User: The target is Tribolium odorant binding protein 3: MWSFVTLLFSFLVLASAQKKGKYWTTISECLTEHSMGVEDMKKFDLPAEKMSEEMLCFNKCFYDKLLITDENGEINTDNLMSIPLVNAIDASKHDDLVTCLKKVGKIEECDGVKKIEQCFVEFI

The starting nanobody, numbered sequentially along its chain, is: QVQLQESGGGLVQAGGSLRLSCAASGTIDFFYIDGWYRQAPGKQREWVAGINEEGDTGYADFVKGRFTISRDNAKNTVFLQMNSLKPEDTAVYYCNRRYLLLLSALSPWGKGTQVTVSS

In silico complex, binder last:
């Protein structure tokens, strides 16, 4: 019965997405919106300063959906500590990270996400 | 910090097989795609294959049907099975863990492993 196998597989995927939570949903949405798959990995082999507009806009999609940037492009640090990426940064540096991000200002173009990356890179 | 170490390279005759391994030490709890790249002398580094956390794979056209990427999450290790090798596959092979944000400093490269395919 192919339907049972399909339903069971769908349940396992949903359970996996629930375990990963926000990241799985966010990544899936941004990949779909930007028509990206594993083959697009080669587009990430450049430094951020040389990434295409397409890749920068993909990254902005991700930050927007993680609520790091709001609908107006403003930086929001209220949810920052709930993001697992912050776990790669020493807890003693978290206040400095927040200060750095608050200085970024409004993100109007996809290229502006480079300022967000600089903050994370500085404290890792 | 994540560090990567490749192994499994060597000298093999055309038509032969090799299996490359990429052992990662450490993890960052963030979505990533693991990939294999290669660089022949005088050429730019080129993407060979990739695999995401869900097991979805992708391959460059020049290796489709011959190479298979896989992962063992328990060992934090990615593999590249290379079959039907050709002299043009000769290169240093690198693995990379690409985090899907502009966090290039968090996307480590291995030191590479030499693959040489003799005719």
């Amino acid at each position: 019965m192919w339907s049972f196998v399909t339903l069971l597989f769908s349940f396992l995927v949903l359970a996996s997405a629930q375990k990963k939570g926000k990241y799985w949903t966010t990544i899936s949405e941004c990949l779909t919106e930007h028509s990206m798959g594993v083959e697009d990995m080669k587009k990430f082999d450049l430094p951020a300063e040389k990434m295409s507009e397409e890749m920068l806009c993909f990254n902005k999609c991700f930050y927007d959906k993680l609520l790091i940037t709001d609908e107006n492009g403003e930086i929001n640090t209220d949810n920052l500590m709930s993001i697992p990426l912050v776990n790669a940064i020493d807890a003693s540096k978290h206040d400095d990270l927040v200060t750095c991000l608050k200085k970024v200002g409004k993100i109007e173009e996809c290229d502006g996400v480079k300022k967000i990356e600089q903050c994370f890179v500085e404290f890792i | 910090q994540v560090q990567l170490q490749e192994s499994g390279g060597g000298l093999v005759q055309a038509g032969g097989s090799l299996r490359l391994s990429c052992a990662a030490s450490g993890t960052i709890d963030f979505f990533y795609i693991d990939g294999w790249y290669r660089q022949a002398p005088g050429k730019q580094r080129e993407w060979v294959a990739g695999i995401n956390e869900e097991g979805d794979t992708g391959y460059a056209d020049f290796v489709k049907g011959r190479f298979t990427i896989s992962r063992d999450n328990a060992k934090n290790t990615v593999f590249l099975q290379m079959n039907s090798l050709k002299p043009e596959d000769t290169a240093v092979y690198y693995c990379n863990r690409r985090y899907l944000l502009l966090l290039s400093a968090l996307s480590p490269w291995g030191k590479g492993t030499q693959v040489t395919v003799s005719s």

All structures and binding outcomes here are computed, and none has been checked experimentally.

The first trial is Asp34→Tyr + Arg98→Phe. Asp34 grazes target Met41, while Arg98 in CDR3 rests against target Phe44 and hydrogen-bonds to its backbone. Does the association become less stable?

Expert: Yes, it is predicted to, and no reliable pose emerges. Phenylalanine cannot make that hydrogen bond, though either substitution could be responsible.

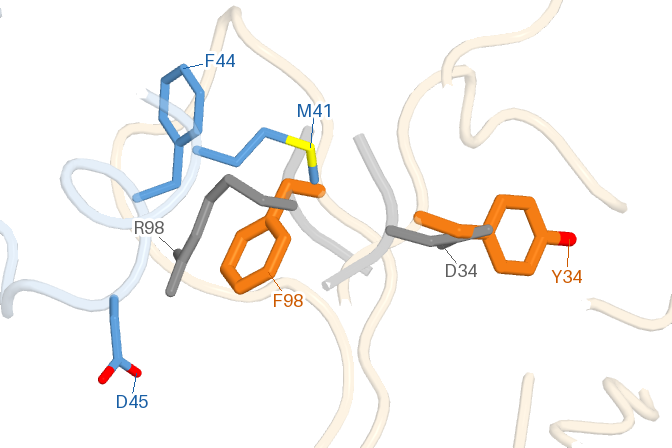
Asp34→Tyr + Arg98→Phe near target Met41, Phe44 and Asp45, with old side chains gray, new ones orange and target residues blue. Throughout, dashed lines are the polar contacts of just the one model drawn; a bond that most other predictions lack is treated as absent in the text.

User: Tyr59 in CDR2 only brushes target Glu39. Tell me whether Tyr59→His affects binding.

Expert: It doesn't appear to in the prediction. Histidine makes the same glancing contact, suggesting a peripheral position. The starting design remains the running best.

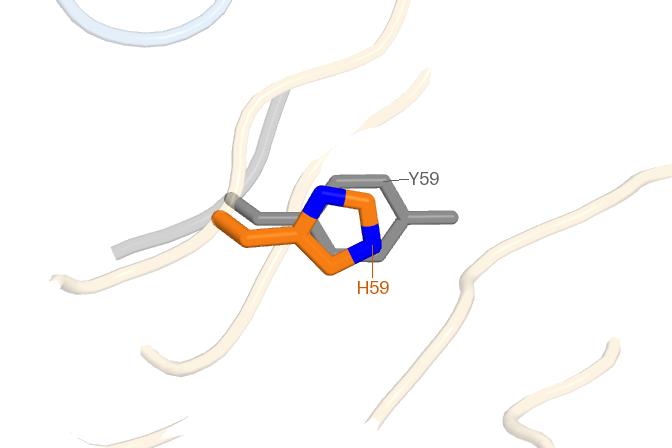
Tyr59→His, with no target residue close enough to draw.

User: Asp29 in CDR1 lies against target Pro84, and Thr57 skims target Val38 and Glu39. How does Asp29→Thr + Thr57→Ile stack up against the running best?

Expert: Behind it on predicted binding. The pose is uncertain, and the old contacts don't explain why.

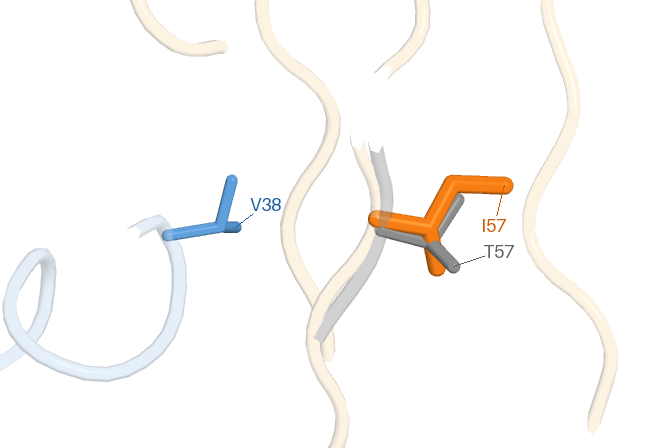
Thr57→Ile near target Val38, overlaid on the earlier pose.

User: Ile28 has no steady target contact, and Asn96 just reaches target Met41. Can Ile28→Trp + Asn96→Leu out-bind the running best?

Expert: No, it is predicted to fall short, without a dependable pose. These residues may help shape the loops, which their sparse contacts would not reveal.

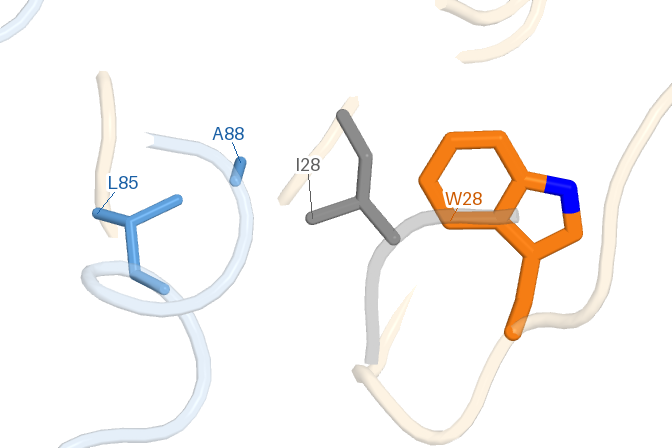
Ile28→Trp near target Leu85 and Ala88, overlaid on the earlier pose.

User: Phe30 nestles against target Tyr23, Phe62 and Leu85, and Ser104 hydrogen-bonds to target Glu117. Does Phe30→Lys + Ser104→Arg leave binding unchanged?

Expert: No, predicted binding goes down and the pose becomes unreliable. Putting lysine's charge into a hydrophobic patch is a plausible cause, though the pair isn't separated.

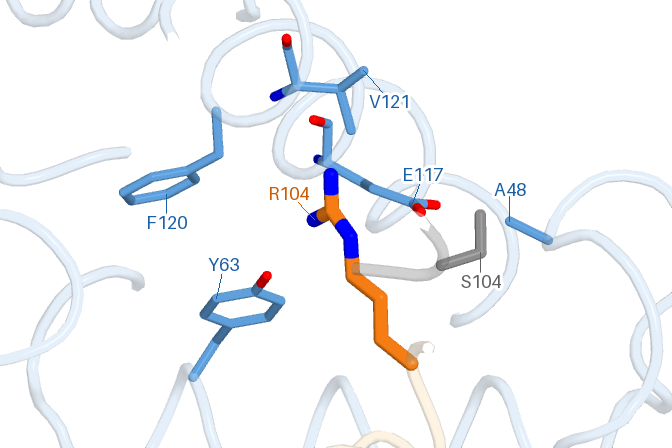
Ser104→Arg near target Glu117, Phe120 and Val121, overlaid on the earlier pose.

User: Gly35 is at the fringe of target Met41, as Tyr59 is of target Glu39. Is Gly35→Val + Tyr59→Lys harmful or helpful?

Expert: Neither, the prediction is roughly neutral, so the running best stays. Valine makes no steady contact, and lysine only brushes target Glu39, probably too loosely for the opposite charges to matter.

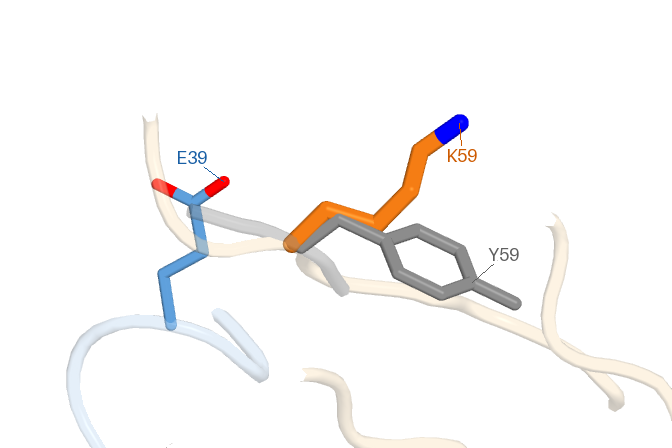
Tyr59→Lys beside target Glu39.

User: Does Gly35→Gln + Arg98→Pro, at the positions by target Met41 and Phe44, make the association less stable?

Expert: Yes, computed stability drops, with no trustworthy pose. Proline removes arginine's hydrogen bond and constrains the backbone. Both variants lacking Arg98 lose ground, hinting that it matters, but each carries another substitution.

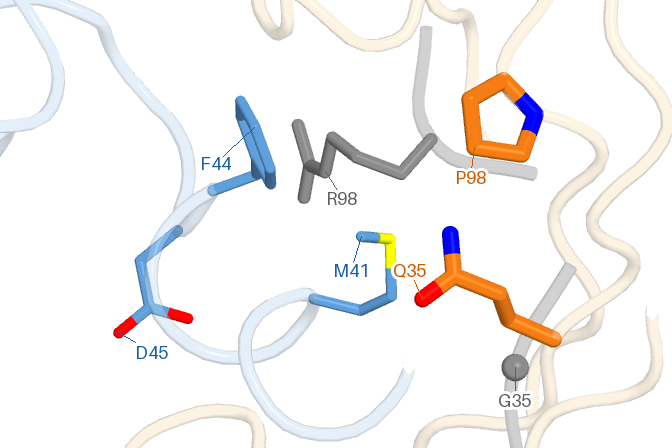
Gly35→Gln + Arg98→Pro near target Met41, Phe44 and Asp45.

User: Glu54 leans on target Trp24, and Leu103 on target Leu85 and Glu117. Tell me whether Glu54→Asn + Leu103→Ile affects binding.

Expert: Not noticeably in the model, so neither is kept. Asparagine still meets target Trp24, while isoleucine moves to target Phe44 and Met51, perhaps trading one hydrophobic contact for another.

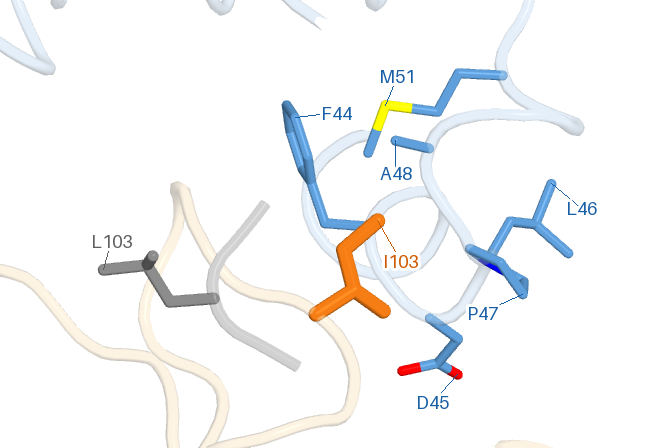
Leu103→Ile near target Phe44 and Met51, with the old binder overlaid on the new pose.

User: Ile33 sits against target Val38 and Met41, and Gly35 barely reaches the latter. How does Ile33→Glu + Gly35→Trp compare with the running best?

Expert: It is predicted to trail, and its placement is unresolved. A carboxylate suits that greasy surface poorly, and tryptophan may be too large to replace glycine.

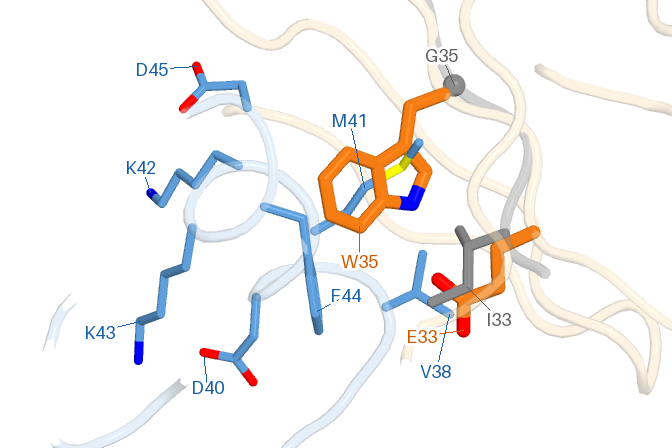
Ile33→Glu + Gly35→Trp near target Val38, Met41 and Phe44, overlaid on the earlier pose.

User: Ile28 lacks a steady partner, and Glu53 grazes target Lys20. Can Ile28→Leu + Glu53→Tyr out-bind the running best?

Expert: No, modelled binding is weaker, and no convincing pose forms. Such slight contacts offer no clear explanation.

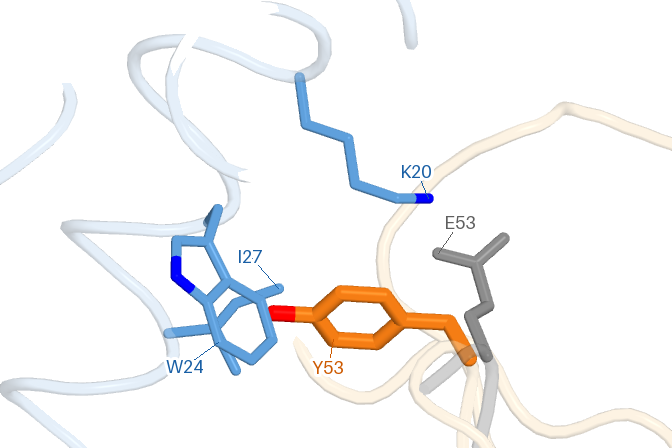
Glu53→Tyr near target Lys20, Trp24 and Ile27, overlaid on the earlier pose.

User: In CDR3, Leu100 touches target Phe44 and Phe58, and Leu101 touches target Asn59, Phe62 and Tyr63. Does Leu100→Gln + Leu101→His leave binding unchanged?

Expert: No, it is expected to fall, and the pose is in doubt. More polar side chains probably fit this largely aromatic surface less well than leucines.

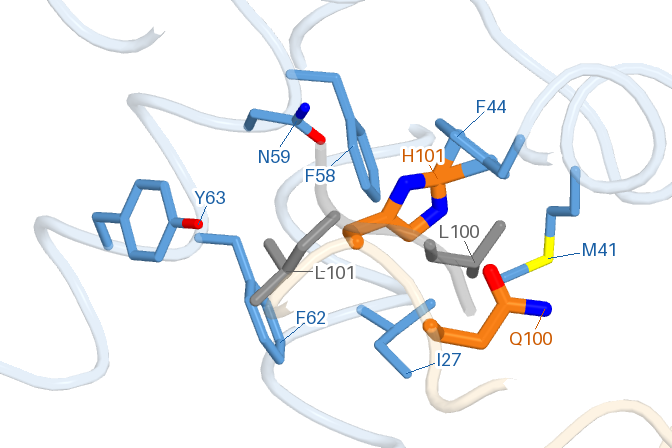
Leu100→Gln + Leu101→His among target Phe44, Phe58, Phe62 and Tyr63.

User: Asp29 contacts target Pro84, and Ser104 hydrogen-bonds to target Glu117. Is Asp29→Trp + Ser104→Lys harmful or helpful?

Expert: Harmful, by prediction, leaving no secure pose. Lysine could in principle pair with that glutamate, so losing Asp29 may be the problem, but the effects can't be separated.

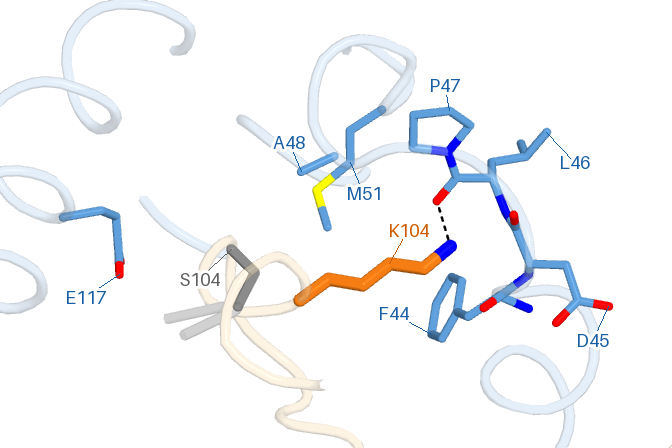
Ser104→Lys near target Leu46, Met51 and Glu117.

User: Phe31 in CDR1 lies against target Trp24 and Ile27. Does Phe31→Pro make the association less stable?

Expert: No, the predicted association becomes more stable, and this is the new running best. Proline keeps both contacts and adds target Tyr23. Binder Ile28 and Tyr99 now reach target Leu85, and binder Phe30 reaches target Ile83. The small, rigid ring probably lets the loop settle closer.

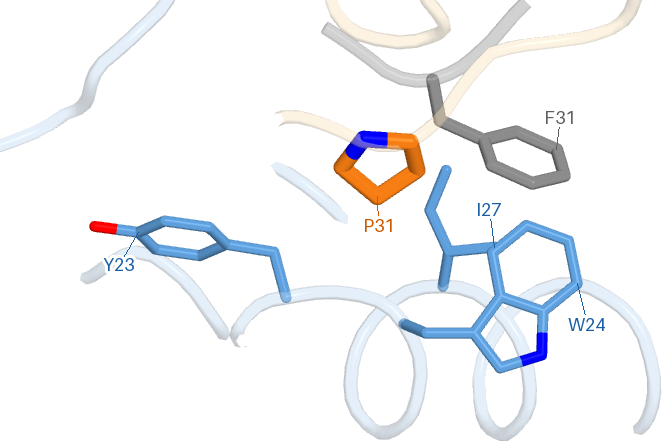
Phe31→Pro beside target Tyr23, Trp24 and Ile27.

User: Asn52 in CDR2 touches target Val38. Tell me whether Asn52→Ile affects binding.

Expert: It doesn't appear to change predicted binding, so Asn52 stays. Isoleucine adds target Ile27, but the pose shifts. Binder Asp29 gains hydrogen bonds while binder Phe30 loses target Tyr23 and Phe62, so gains and losses may cancel.

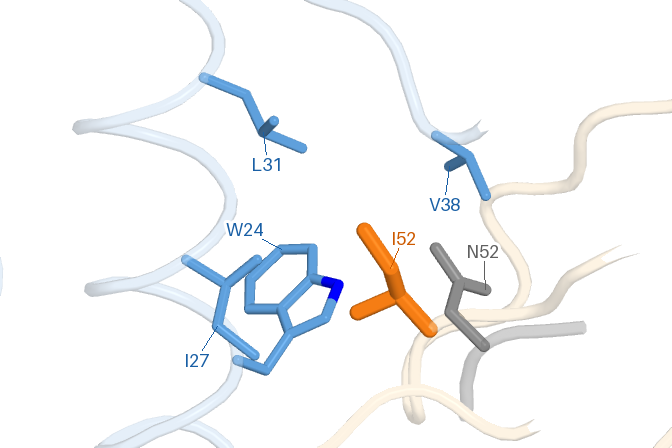
Asn52→Ile near target Ile27, Leu31 and Val38.

User: Leu103 now contacts target Met51, Asn59 and Glu117, with a backbone hydrogen bond to that glutamate. How does Leu103→Thr stack up?

Expert: Roughly level in the prediction, and it isn't kept. Threonine retains only target Met51, suggesting that the other contacts at this position contribute little.

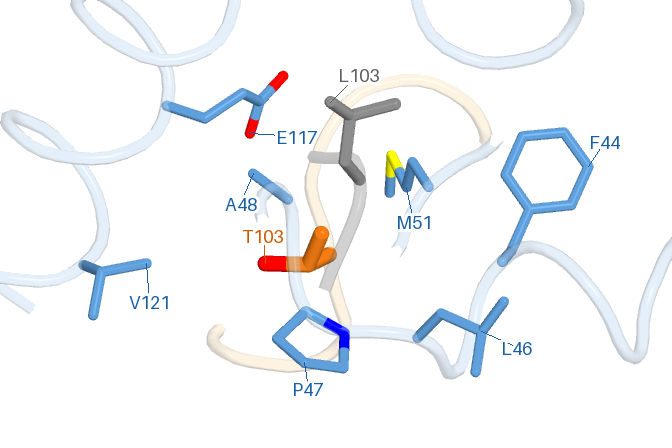
Leu103→Thr near target Met51 and Glu117.

User: Asp29 rests on target Pro84, and Pro31 on target Tyr23, Trp24 and Ile27. Can Asp29→Glu + Pro31→Phe out-bind the running best?

Expert: No, it is predicted to fall far short. Glutamate scarcely reaches target Pro84, phenylalanine loses target Tyr23, and binder contacts with target Ile83 and Leu85 drop away. Restoring Phe31 likely undoes proline's closer fit, and replacing Asp29 may add to the cost.

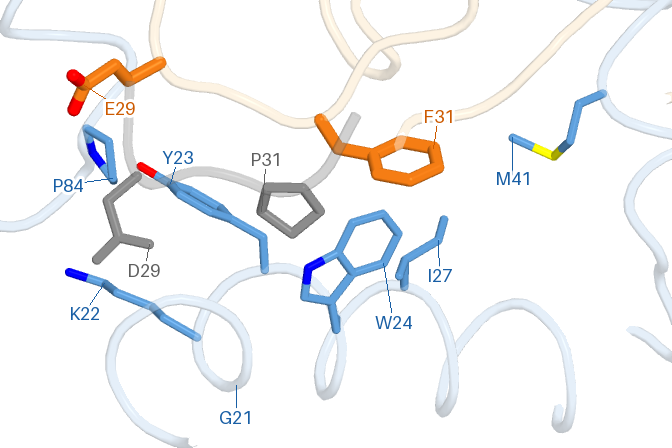
Asp29→Glu + Pro31→Phe near target Tyr23, Trp24, Ile27 and Pro84.

User: Leu100 now touches target Ile27, and Ser104 hydrogen-bonds to target Glu117 through both backbone and side chain. Does Leu100→Trp + Ser104→Arg leave binding unchanged?

Expert: No, predicted binding goes up, and both join the running best. Tryptophan spans target Ile27, Leu31, Met41, Phe44 and Phe58, apparently filling a hydrophobic pocket. Arginine forms a salt bridge with target Glu117, hydrogen-bonds to the backbone of target Leu46 and lies along target Pro47 and Met51. Either may drive the gain, which also casts suspicion on Lys30 in the earlier Arg104 variant.

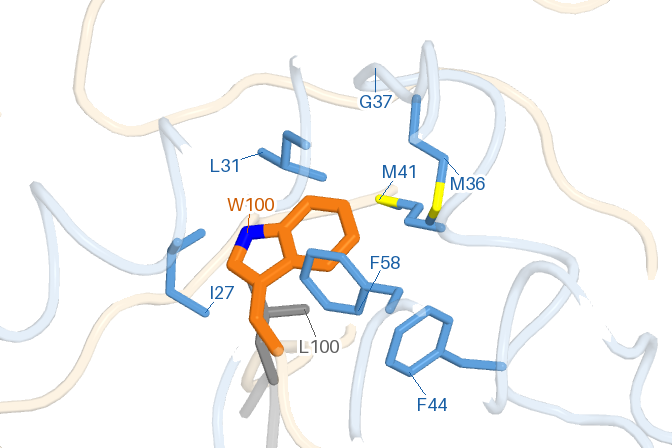
Leu100→Trp among target Ile27, Leu31, Met41, Phe44 and Phe58.

User: Ile33 contacts target Val38 and Met41, while Glu53 now rests on target Trp24 and hydrogen-bonds to it. Is Ile33→Val + Glu53→Arg harmful or helpful?

Expert: Helpful, as modelled, and both are kept. Valine preserves both hydrophobic contacts with less bulk. Arginine loses the hydrogen bond but stays against target Trp24, possibly favored by attraction between its charge and the ring. Neither can be credited alone.

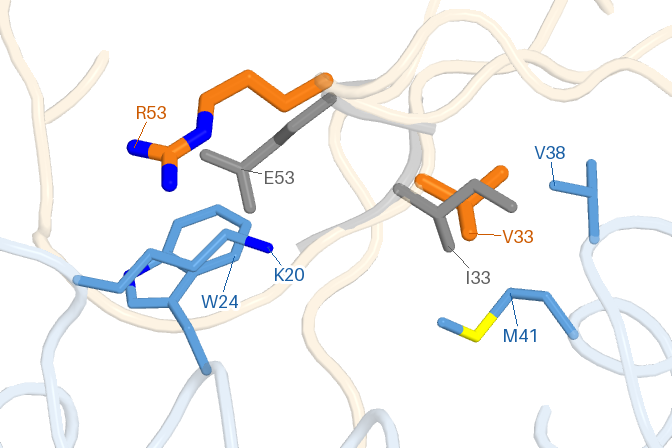
Ile33→Val + Glu53→Arg near target Trp24, Val38 and Met41.

User: Which design is best overall, and what does this target want?

Expert: The best carries Phe31→Pro + Ile33→Val + Glu53→Arg + Leu100→Trp + Ser104→Arg: QVQLQESGGGLVQAGGSLRLSCAASGTIDFPYVDGWYRQAPGKQREWVAGINREGDTGYADFVKGRFTISRDNAKNTVFLQMNSLKPEDTAVYYCNRRYWLLLRALSPWGKGTQVTVSS

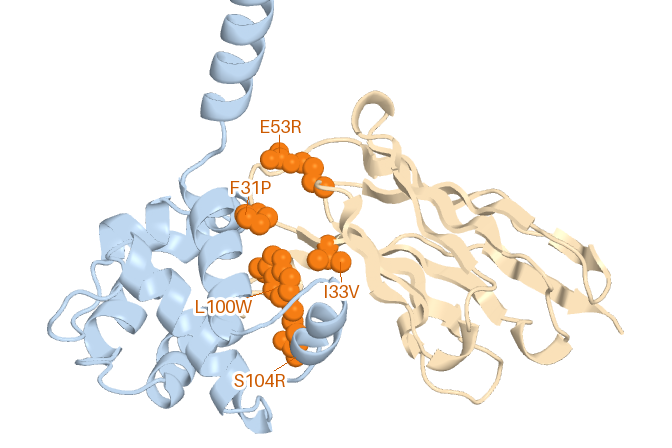
The final complex, with the target pale blue, the binder pale orange and substituted side chains as orange spheres.

Its interface is modelled with confidence, and its predicted binding is far better than the starting design's.

The predictions favor a hydrophobic center. Binder Trp100 fills the pocket around target Met41, Phe44 and Phe58, Leu101 covers target Phe62 and Tyr63, and aromatic Phe30 meets target Tyr23, Phe62, Ile83 and Leu85. Compact nonpolar residues suit binder positions 31 and 33, with proline by target Trp24 and valine by target Val38. Only proline's benefit is shown in isolation.

Around that center, they favor binder arginines: Arg98 pairs with target Asp45, Arg104 pairs with target Glu117, and Arg53 lies against target Trp24. Binder positions 52, 54, 59 and 103 tolerate the substitutions tried.

The predictions argue against charged or polar side chains at binder positions 30, 33, 100 and 101, and against replacing Ile28, Asp29 or Arg98, although all of these cautions rest on paired substitutions.